# Nanobody substitutions against a bacterial MarR family regulator

The target, a bacterial MarR family transcriptional regulator: MPAKHTAPAIEIQRAYDSKPGGTAYRVLVDRFWPRGLRKADLQPDAWARDLAPTSALIKWFGHQPDRWAEFRERYMDELSAPESKDALAGLLAAAEGRDVILLYGARDDEHNQAVVLREVLQGIKGQGAGKAARAKK

The starting nanobody: QVQLVESGGGLVQPGGSLRLSCAASGSSTIFDEMGWYRQAPGEQRESVASMFSNGDTNYADSVKGRFTISRDNAKNTVALQMNSLKPEDTAVYYCHASYFTRFLEFNYWGQGTQVTVSS

The two are predicted to dock like this:
């Protein structure tokens, strides 16, 4: 019987600091491939390009920390679409119970899309609707 | 669960030929792209050739005219015919396969097969 307390870890790591060869399922979550990184060097198990924030949202955010709260809210709204939820579940299924590492290119390790995506994926693991109700404006 | 298994590597003299094969197991999905990368001692891994399921191909400039990629979509196999081999082609050759959904690109790598071109 699967034990609910043994969920795989979901972590984030900057792509420029990441190396292949471990046991984790490594997922690139940038919409645009990180500059200067070659696919053969990074070797992500998946590239979640269309689960990353839309180009319009990325451009609006501009890596400005004072826009973080609105960016987080808008990106969570993007991720709430049924097709996005199905794709997120599919990503976790493809990980086959391995720990997941979300790879991001941004220099700011506190204000980037992987922070939000980690939270969303952790919520899919069984938190239900309670968190969404508390997130209303 | 998905495994890519390479075969056909070995030792060959300059000017010789080898044929690499790669078979995918653990999936009935026809991959969108299959191909070959190589990594020489002390070097970074680099793309050699790839082929999409529709037959479109890409080759590194250093191998054009000498290497030919082919695939059998029904068997989920890809092969690399390597002619006019040079010492600089010495490397571990890795099979790579990917497929795409609307939201995700999934990638798979083989364990590699050694090709050595030496007198």
């Amino acid at each position: 019987m699967p034990a609910k307390h043994t969920a795989p870890a979901i972590e984030i790591q900057r792509a420029y600091d990441s190396k292949p060869g471990g046991t984790a399922y490594r997922v690139l979550v940038d919409r645009f491939w990180p500059r200067g990184l070659r696919k053969a060097d990074l070797q992500p198990d998946a590239w979640a390009r269309d689960l990353a924030p839309t180009s319009a949202l990325i451009k609006w955010f501009g890596h400005q920390p004072d826009r973080w709260a609105e960016f987080r809210e808008r990106y969570m709204d993007e991720l709430s679409a049924p097709e996005s939820k199905d794709a997120l579940a599919g990503l976790l299924a493809a990980a086959e119970g391995r720990d997941v590492i979300l790879l991001y290119g941004a220099r700011d390790d506190e204000h980037n899309q992987a922070v939000v995506l980690r939270e969303v994926l952790q919520g899919i693991k069984g938190q239900g609707a309670g968190k969404a109700a508390r997130a209303k404006k | 669960q998905v495994q890519l298994v390479e075969s056909g590597g070995g030792l060959v003299q300059p000017g010789g030929s080898l044929r690499l094969s790669c078979a995918a197991s653990g999936s009935s999905t026809i991959f969108d792209e299959m191909g070959w990368y190589r990594q020489a001692p002390g070097e970074q891994r680099e793309s050699v050739a790839s082929m999409f399921s529709n037959g479109d191909t890409n080759y590194a400039d250093s191998v054009k005219g000498r290497f030919t990629i082919s695939r059998d979509n029904a068997k989920n196999t890809v092969a690399l015919q390597m002619n006019s081999l040079k010492p600089e082609d010495t490397a571990v050759y890795y099979c790579h396969a990917s497929y795409f959904t609307r939201f995700l690109e999934f990638n798979y790598w083989g364990q590699g097969t050694q090709v050595t071109v030496s007198s």

Residues are numbered sequentially along each chain, without an antibody numbering scheme. The site centres on the target's stretch from R38 to L51 and a helix carrying E83, A87, L91 and A94. The nanobody's CDR3 loop forms backbone hydrogen bonds with that stretch, while its framework rests against target R38, A40 and Q43.

All structures and binding effects here are predictions, not experimental findings. Each step is compared with the baseline, the best design up to that point.

## R102E, F103Y, E105T and N107P

What happens when these CDR3 substitutions are combined? Predicted affinity is far lower, and no reliable pose emerges. In the baseline, binder R102 forms a salt bridge with target E83, and binder E105 with target K39. R102E puts like charges together, E105T removes a charge, and proline at 107 cannot donate a backbone hydrogen bond. Any of these, or F103Y, could be responsible.

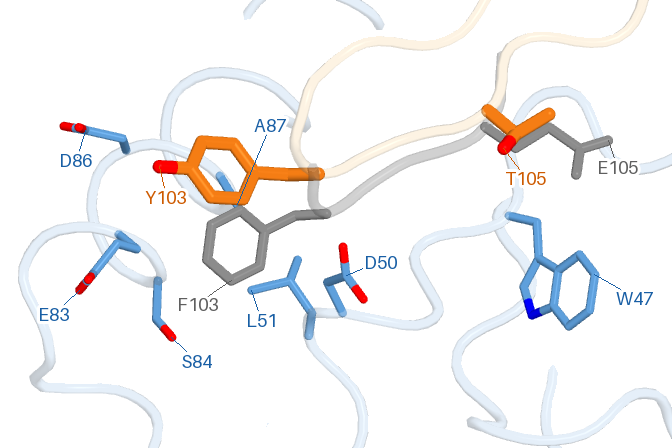
F103Y and E105T near target W47, D50, L51 and E83, with old side chains gray, new ones orange and target residues blue. Here and below, any dashes link polar atoms that lie close in one sampled model; the text goes by what most predictions agree on, which may be fewer bonds.

## S28G, T29R, D56S and F106Y

How does the nanobody fare with substitutions in all three CDRs? Predicted binding is stronger, and this becomes the baseline. Binder positions 28, 29 and 56 make no lasting target contact before or after, and Y106 lies against target A46 and A94 as phenylalanine did. These contacts do not explain the gain, and no single substitution can be credited.

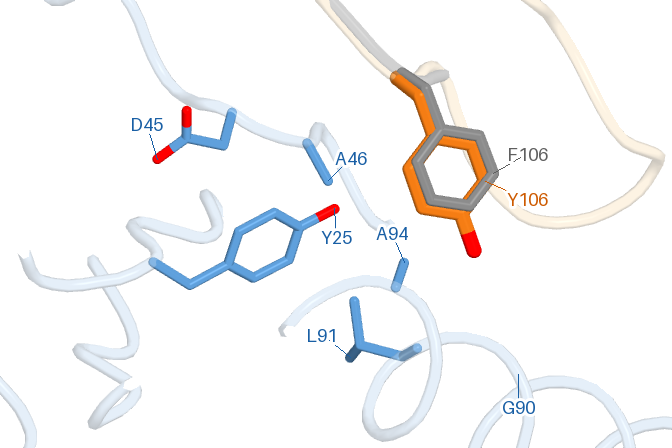
F106Y beside target Y25, A46, L91 and A94.

## R102K, F103T, L104M and N107W

What comes of these substitutions along CDR3? The variant is a poorer predicted binder. Binder K102 pairs with target E83, where R102 in this baseline only grazes D50, and W107 trades a hydrogen bond to target K39 for packing on W33, K39 and P44. Binder M104 loses target L51. T103 gives up backbone bonds to target R49 and D50 and packing on L51, E83 and S84. The losses plausibly outweigh the new contacts.

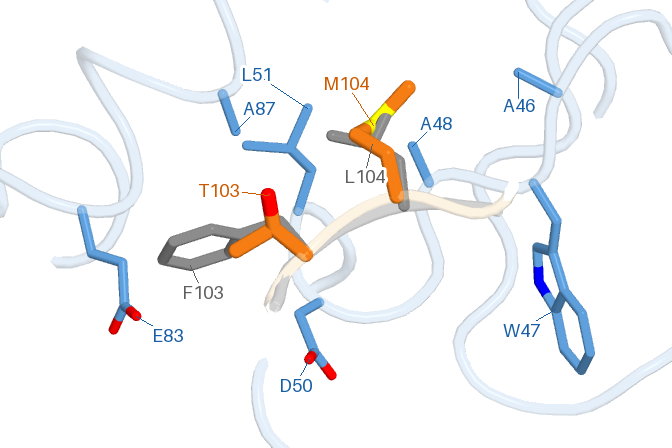
F103T and L104M among target A48, D50, L51 and A87.

## R102D, L104M, E105R and Y106I

How do two charge reversals and two hydrophobic substitutions fare together? Predicted binding is much weaker, with no dependable pose. Binder D102 would bring an acid near target D50 and E83, and R105 a base near target K39. Repulsion is a reasonable guess, though the changes at 104 and 106 may also contribute.

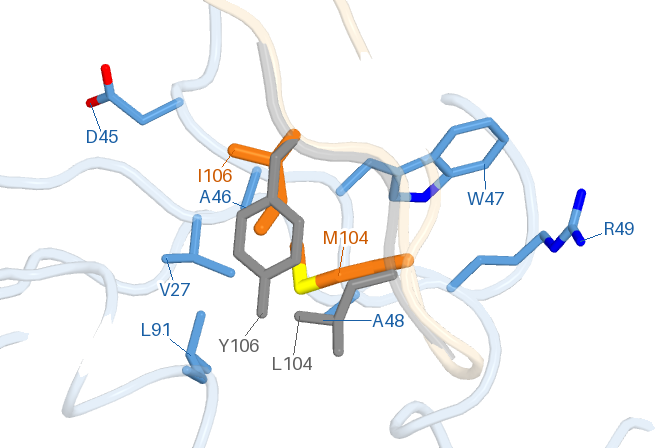
L104M and Y106I near target A46, A48 and L91, with the designs superimposed.

## E105R

What does E105R do alone? Predicted affinity falls sharply, and the nanobody cannot be placed with confidence. Binder E105 pairs with target K39 while packing against W47 and bonding to its backbone. Arginine would replace that charge attraction with repulsion, which may be enough to account for the previous step too.

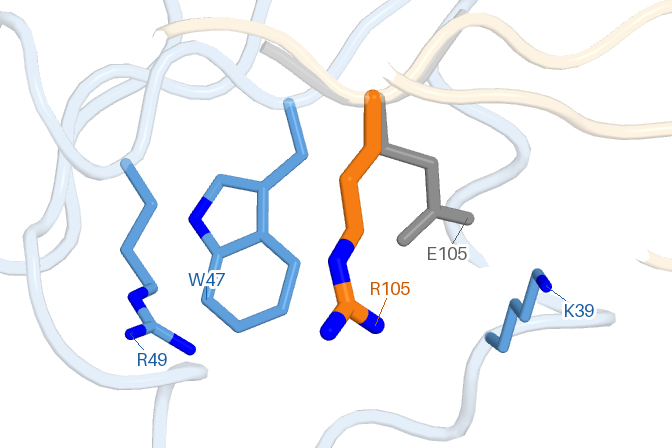
E105R next to target K39, W47 and R49.

## L104V

What follows from shortening this CDR3 side chain? The variant is a better predicted binder and becomes the baseline. Binder L104 touches target A48, L51 and L91, whereas V104 touches only A48, so extra packing is not the explanation. Valine branches close to the backbone and favors an extended chain, which may suit this segment. In the new baseline, binder R102 also pairs with target E83 again.

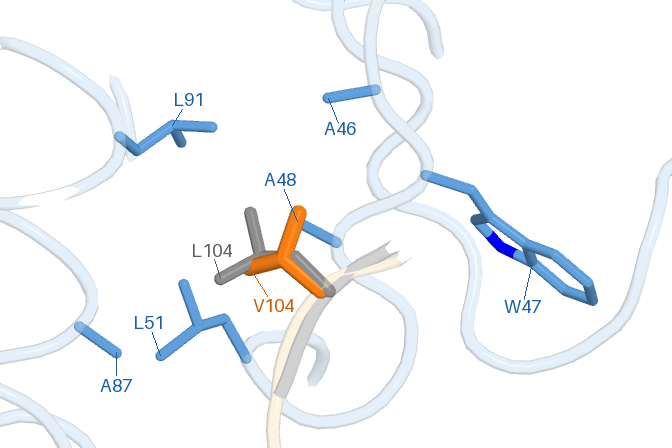
L104V facing target A48, L51 and L91.

## F103S

What is the effect of serine at CDR3 position 103? Predicted binding is far weaker. Binder S103 keeps the backbone bond to target D50 but loses the one to R49, along with the ring's packing on D50, L51, E83 and A87. Binder V104 now reaches target L91, apparently little compensation. The ring probably anchors the loop between these parts of the site.

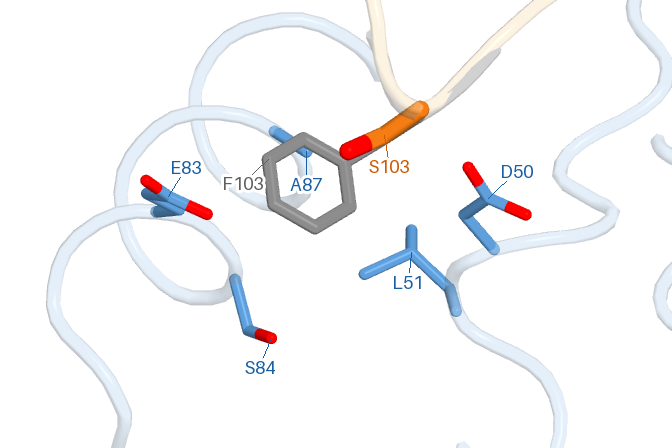
F103S near target D50, L51, E83 and A87.

## E33L

What does exchanging a CDR1 acid for leucine do? Predicted affinity is about the same, and the baseline keeps E33. Neither side chain makes a persistent target contact, which probably explains why such different chemistry matters so little.

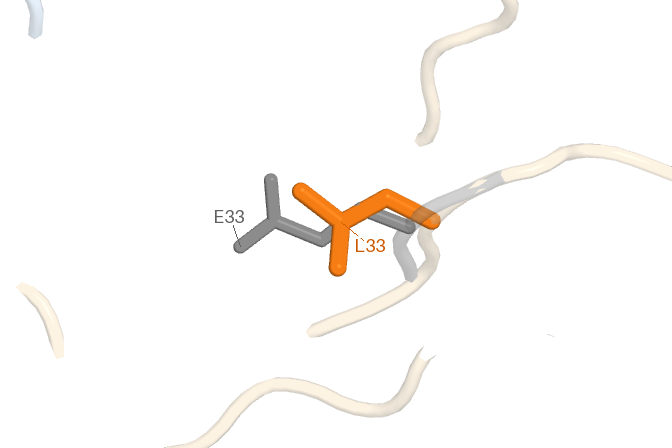
E33L on the nanobody, with no target residue close enough to be drawn.

## R102I, F103W, V104N and N107K

Where do these CDR3 substitutions lead? They give a much poorer predicted binder, in a different pose. Binder I102 leaves its salt bridge to pack on target A48, L51 and A87, roughly where F103 and V104 sat. W103 moves to target Y25, G90 and A94, N104 only brushes D45 and A46, and K107 has no stable contact. The loop finds new partners but loses its backbone bonds to target D45, R49 and D50.

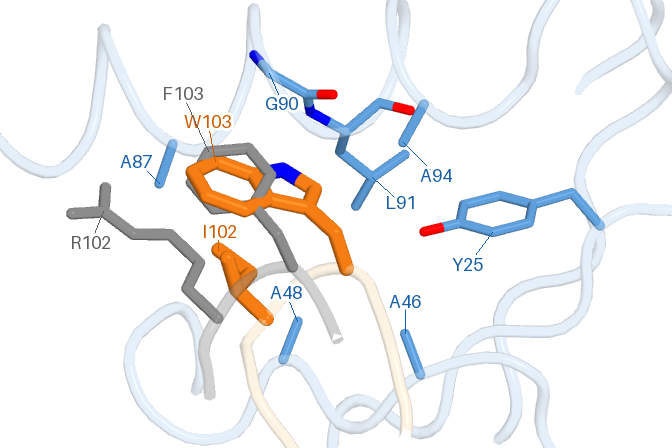
F103W and R102I near target Y25, A48, A87 and A94, with the designs superimposed.

## R102Y

How does an aromatic residue fare at CDR3 position 102? Predicted affinity is lower. Binder Y102 hardly reaches target D50 and cannot form the salt bridge with E83, while neighbouring F103 loses its backbone bond to target R49. Arginine may therefore help both through its charge and by positioning the loop.

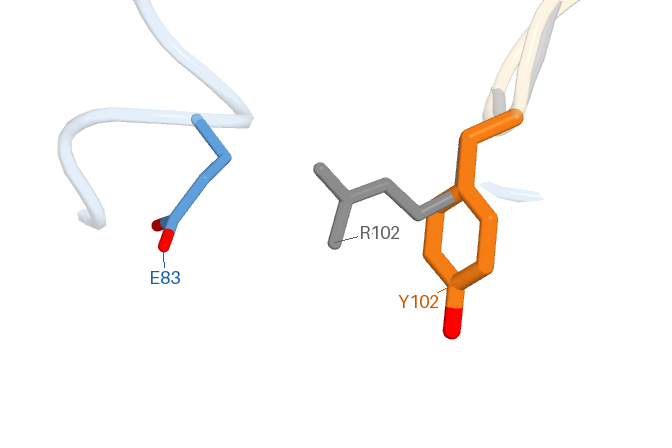
R102Y beside target E83.

## R29K, F103Q, V104S and N107L

What results when this CDR1 substitution joins three in CDR3? Predicted binding weakens greatly, and no trustworthy pose is found. Binder position 29 has no regular target contact to lose. Q103 and S104 would put polar groups by target L51, A87 and A48, and L107 lacks the amide that bonds to target K39. The CDR3 changes are the likelier causes, but cannot be separated.

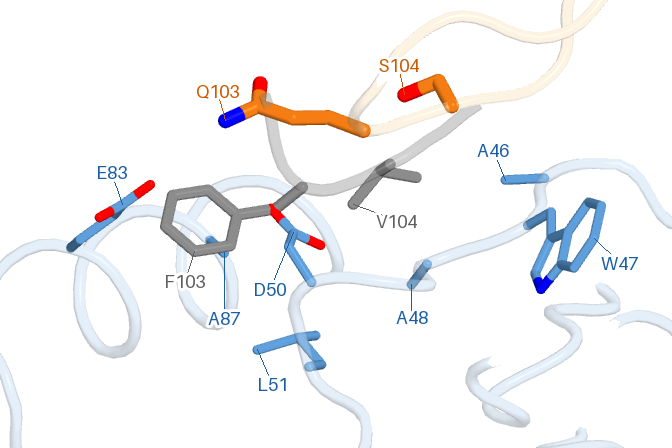
F103Q and V104S near target A48, L51 and A87.

## R102I, F103L, E105G and Y106G

What happens with aliphatic residues and glycines in CDR3? The result is a far poorer predicted binder without a convincing pose. The binder loses the charges that pair with target E83 and K39, and the rings that lie on target L51, A87, A46 and A94. Adjacent glycines may also loosen the backbone that runs alongside the target.

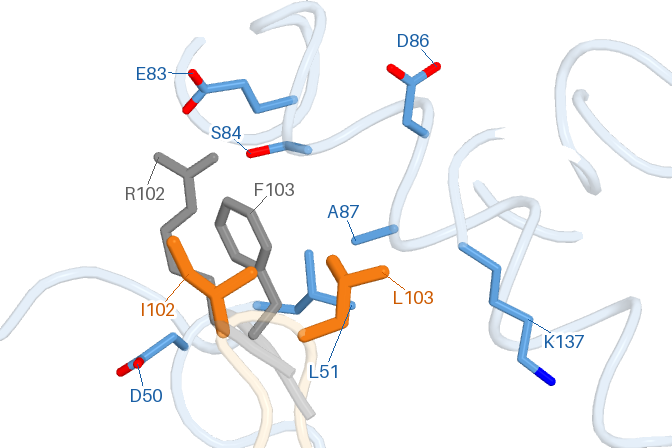
F103L and R102I near target D50, L51, E83 and A87, with the designs superimposed.

## F103R

How does a long, basic side chain do at position 103? Predicted affinity is much lower. Binder R103 still packs on target D50, L51 and A87 and keeps the D50 backbone bond, but forms no salt bridge with the nearby acids. It loses the E83 contact and the R49 backbone bond, while binder V104 gains target L91. Together with F103S, this suggests that the spot suits a flat, nonpolar ring and that bulk alone is insufficient.

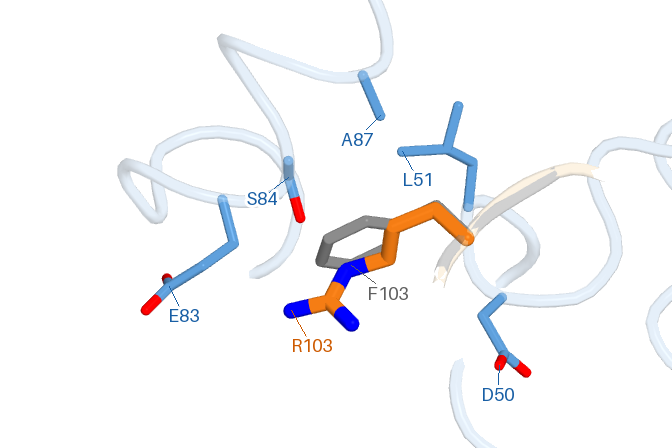
F103R among target D50, L51, E83 and A87.

## R102K, V104L, Y106F and N107Q

What do these conservative CDR3 substitutions do together? Predicted binding is much weaker. Binder K102 still pairs with target E83, while L104 and F106, both starting residues, pack on target A48 and L91, and on A46 and A94, respectively. Binder Q107 touches target K39 without hydrogen bonding to it, and F103 loses its backbone bond to target R49. These losses and the reversal of L104V may add up, though the contacts only partly explain so large a drop.

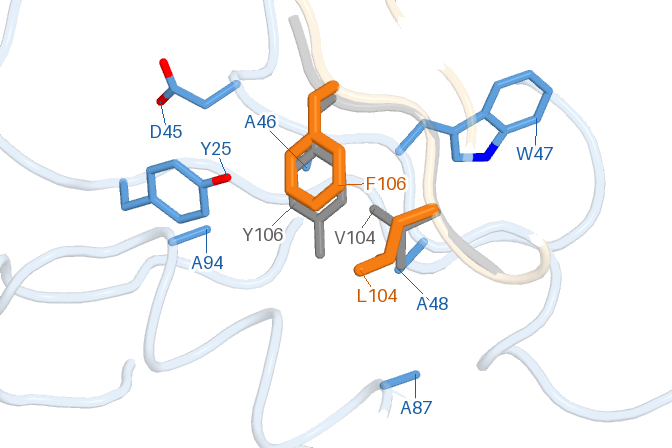
Y106F and V104L beside target A46, A48 and A94.

## R29L, R102K, F103D and V104T

How does this mix of CDR1 and CDR3 substitutions fare? Predicted affinity drops steeply, leaving no reliable pose. Binder D103 would replace the ring with a negative charge between target D50 and E83. That is a plausible cause given the single substitutions there, but the other changes are not tested alone.

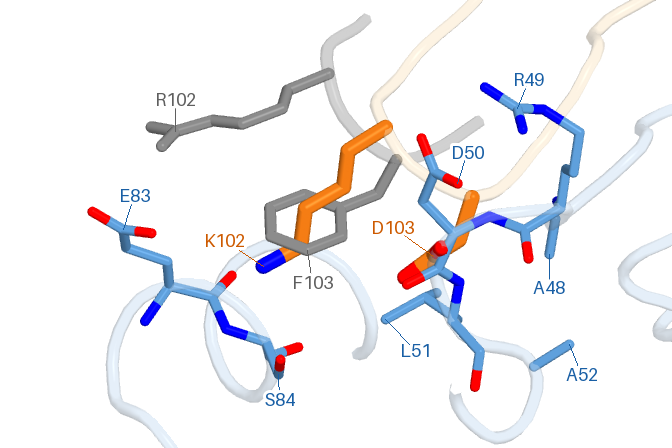
F103D and R102K near target D50, L51 and E83, with the designs superimposed.

## Y106R

What does arginine do at CDR3 position 106? It makes a far poorer predicted binder, whose placement is uncertain. Binder Y106, like phenylalanine before it, covers target A46 and A94. These small nonpolar residues offer no charge partner, so arginine is probably a poor match.

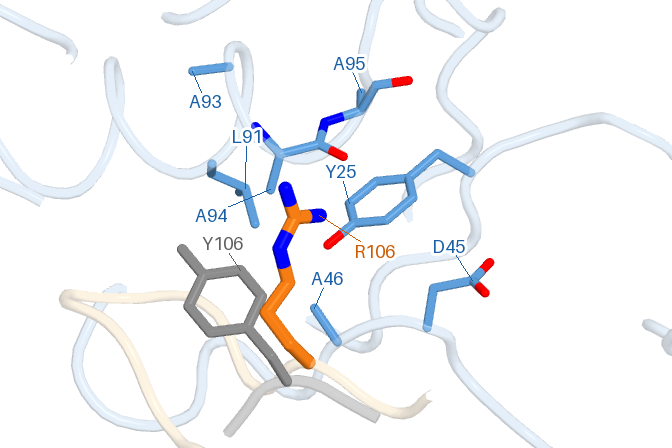
Y106R near target Y25, A46 and A94, with the designs superimposed.

## The resulting design

The best design overall carries S28G, T29R, D56S, L104V and F106Y. Its predicted binding is far stronger than that of the starting nanobody, and its interface is modelled with confidence.

Its sequence: QVQLVESGGGLVQPGGSLRLSCAASGSGRIFDEMGWYRQAPGEQRESVASMFSNGSTNYADSVKGRFTISRDNAKNTVALQMNSLKPEDTAVYYCHASYFTRFVEYNYWGQGTQVTVSS

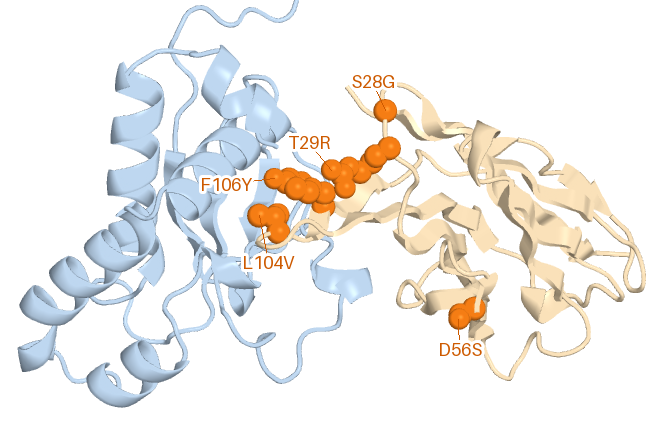
The final complex, with the target pale blue, the nanobody pale orange and side chains that differ from the start as orange spheres.

## What this target wants from a binder

The predictions favor a CDR3 whose backbone bonds to target D45, W47, R49 and D50 through binder positions 103, 105 and 107. Around it, framework Y37, Q44, R45 and W109 meet target R38, A40 and Q43, and binder Q1 meets target E96.

Single substitutions support arginine at 102 for target E83, phenylalanine at 103 against L51 and A87, valine over leucine at 104 against A48, and glutamate at 105 for K39. Position 106 accommodates tyrosine or phenylalanine over target A46 and A94. Asparagine at 107 hydrogen bonds to target K39, although it is only ever replaced alongside other residues.

The predictions disfavor a positive charge at 103, 105 or 106, a small polar residue at 103, and tyrosine at 102. They also argue for caution in changing several CDR3 residues at once, even conservatively.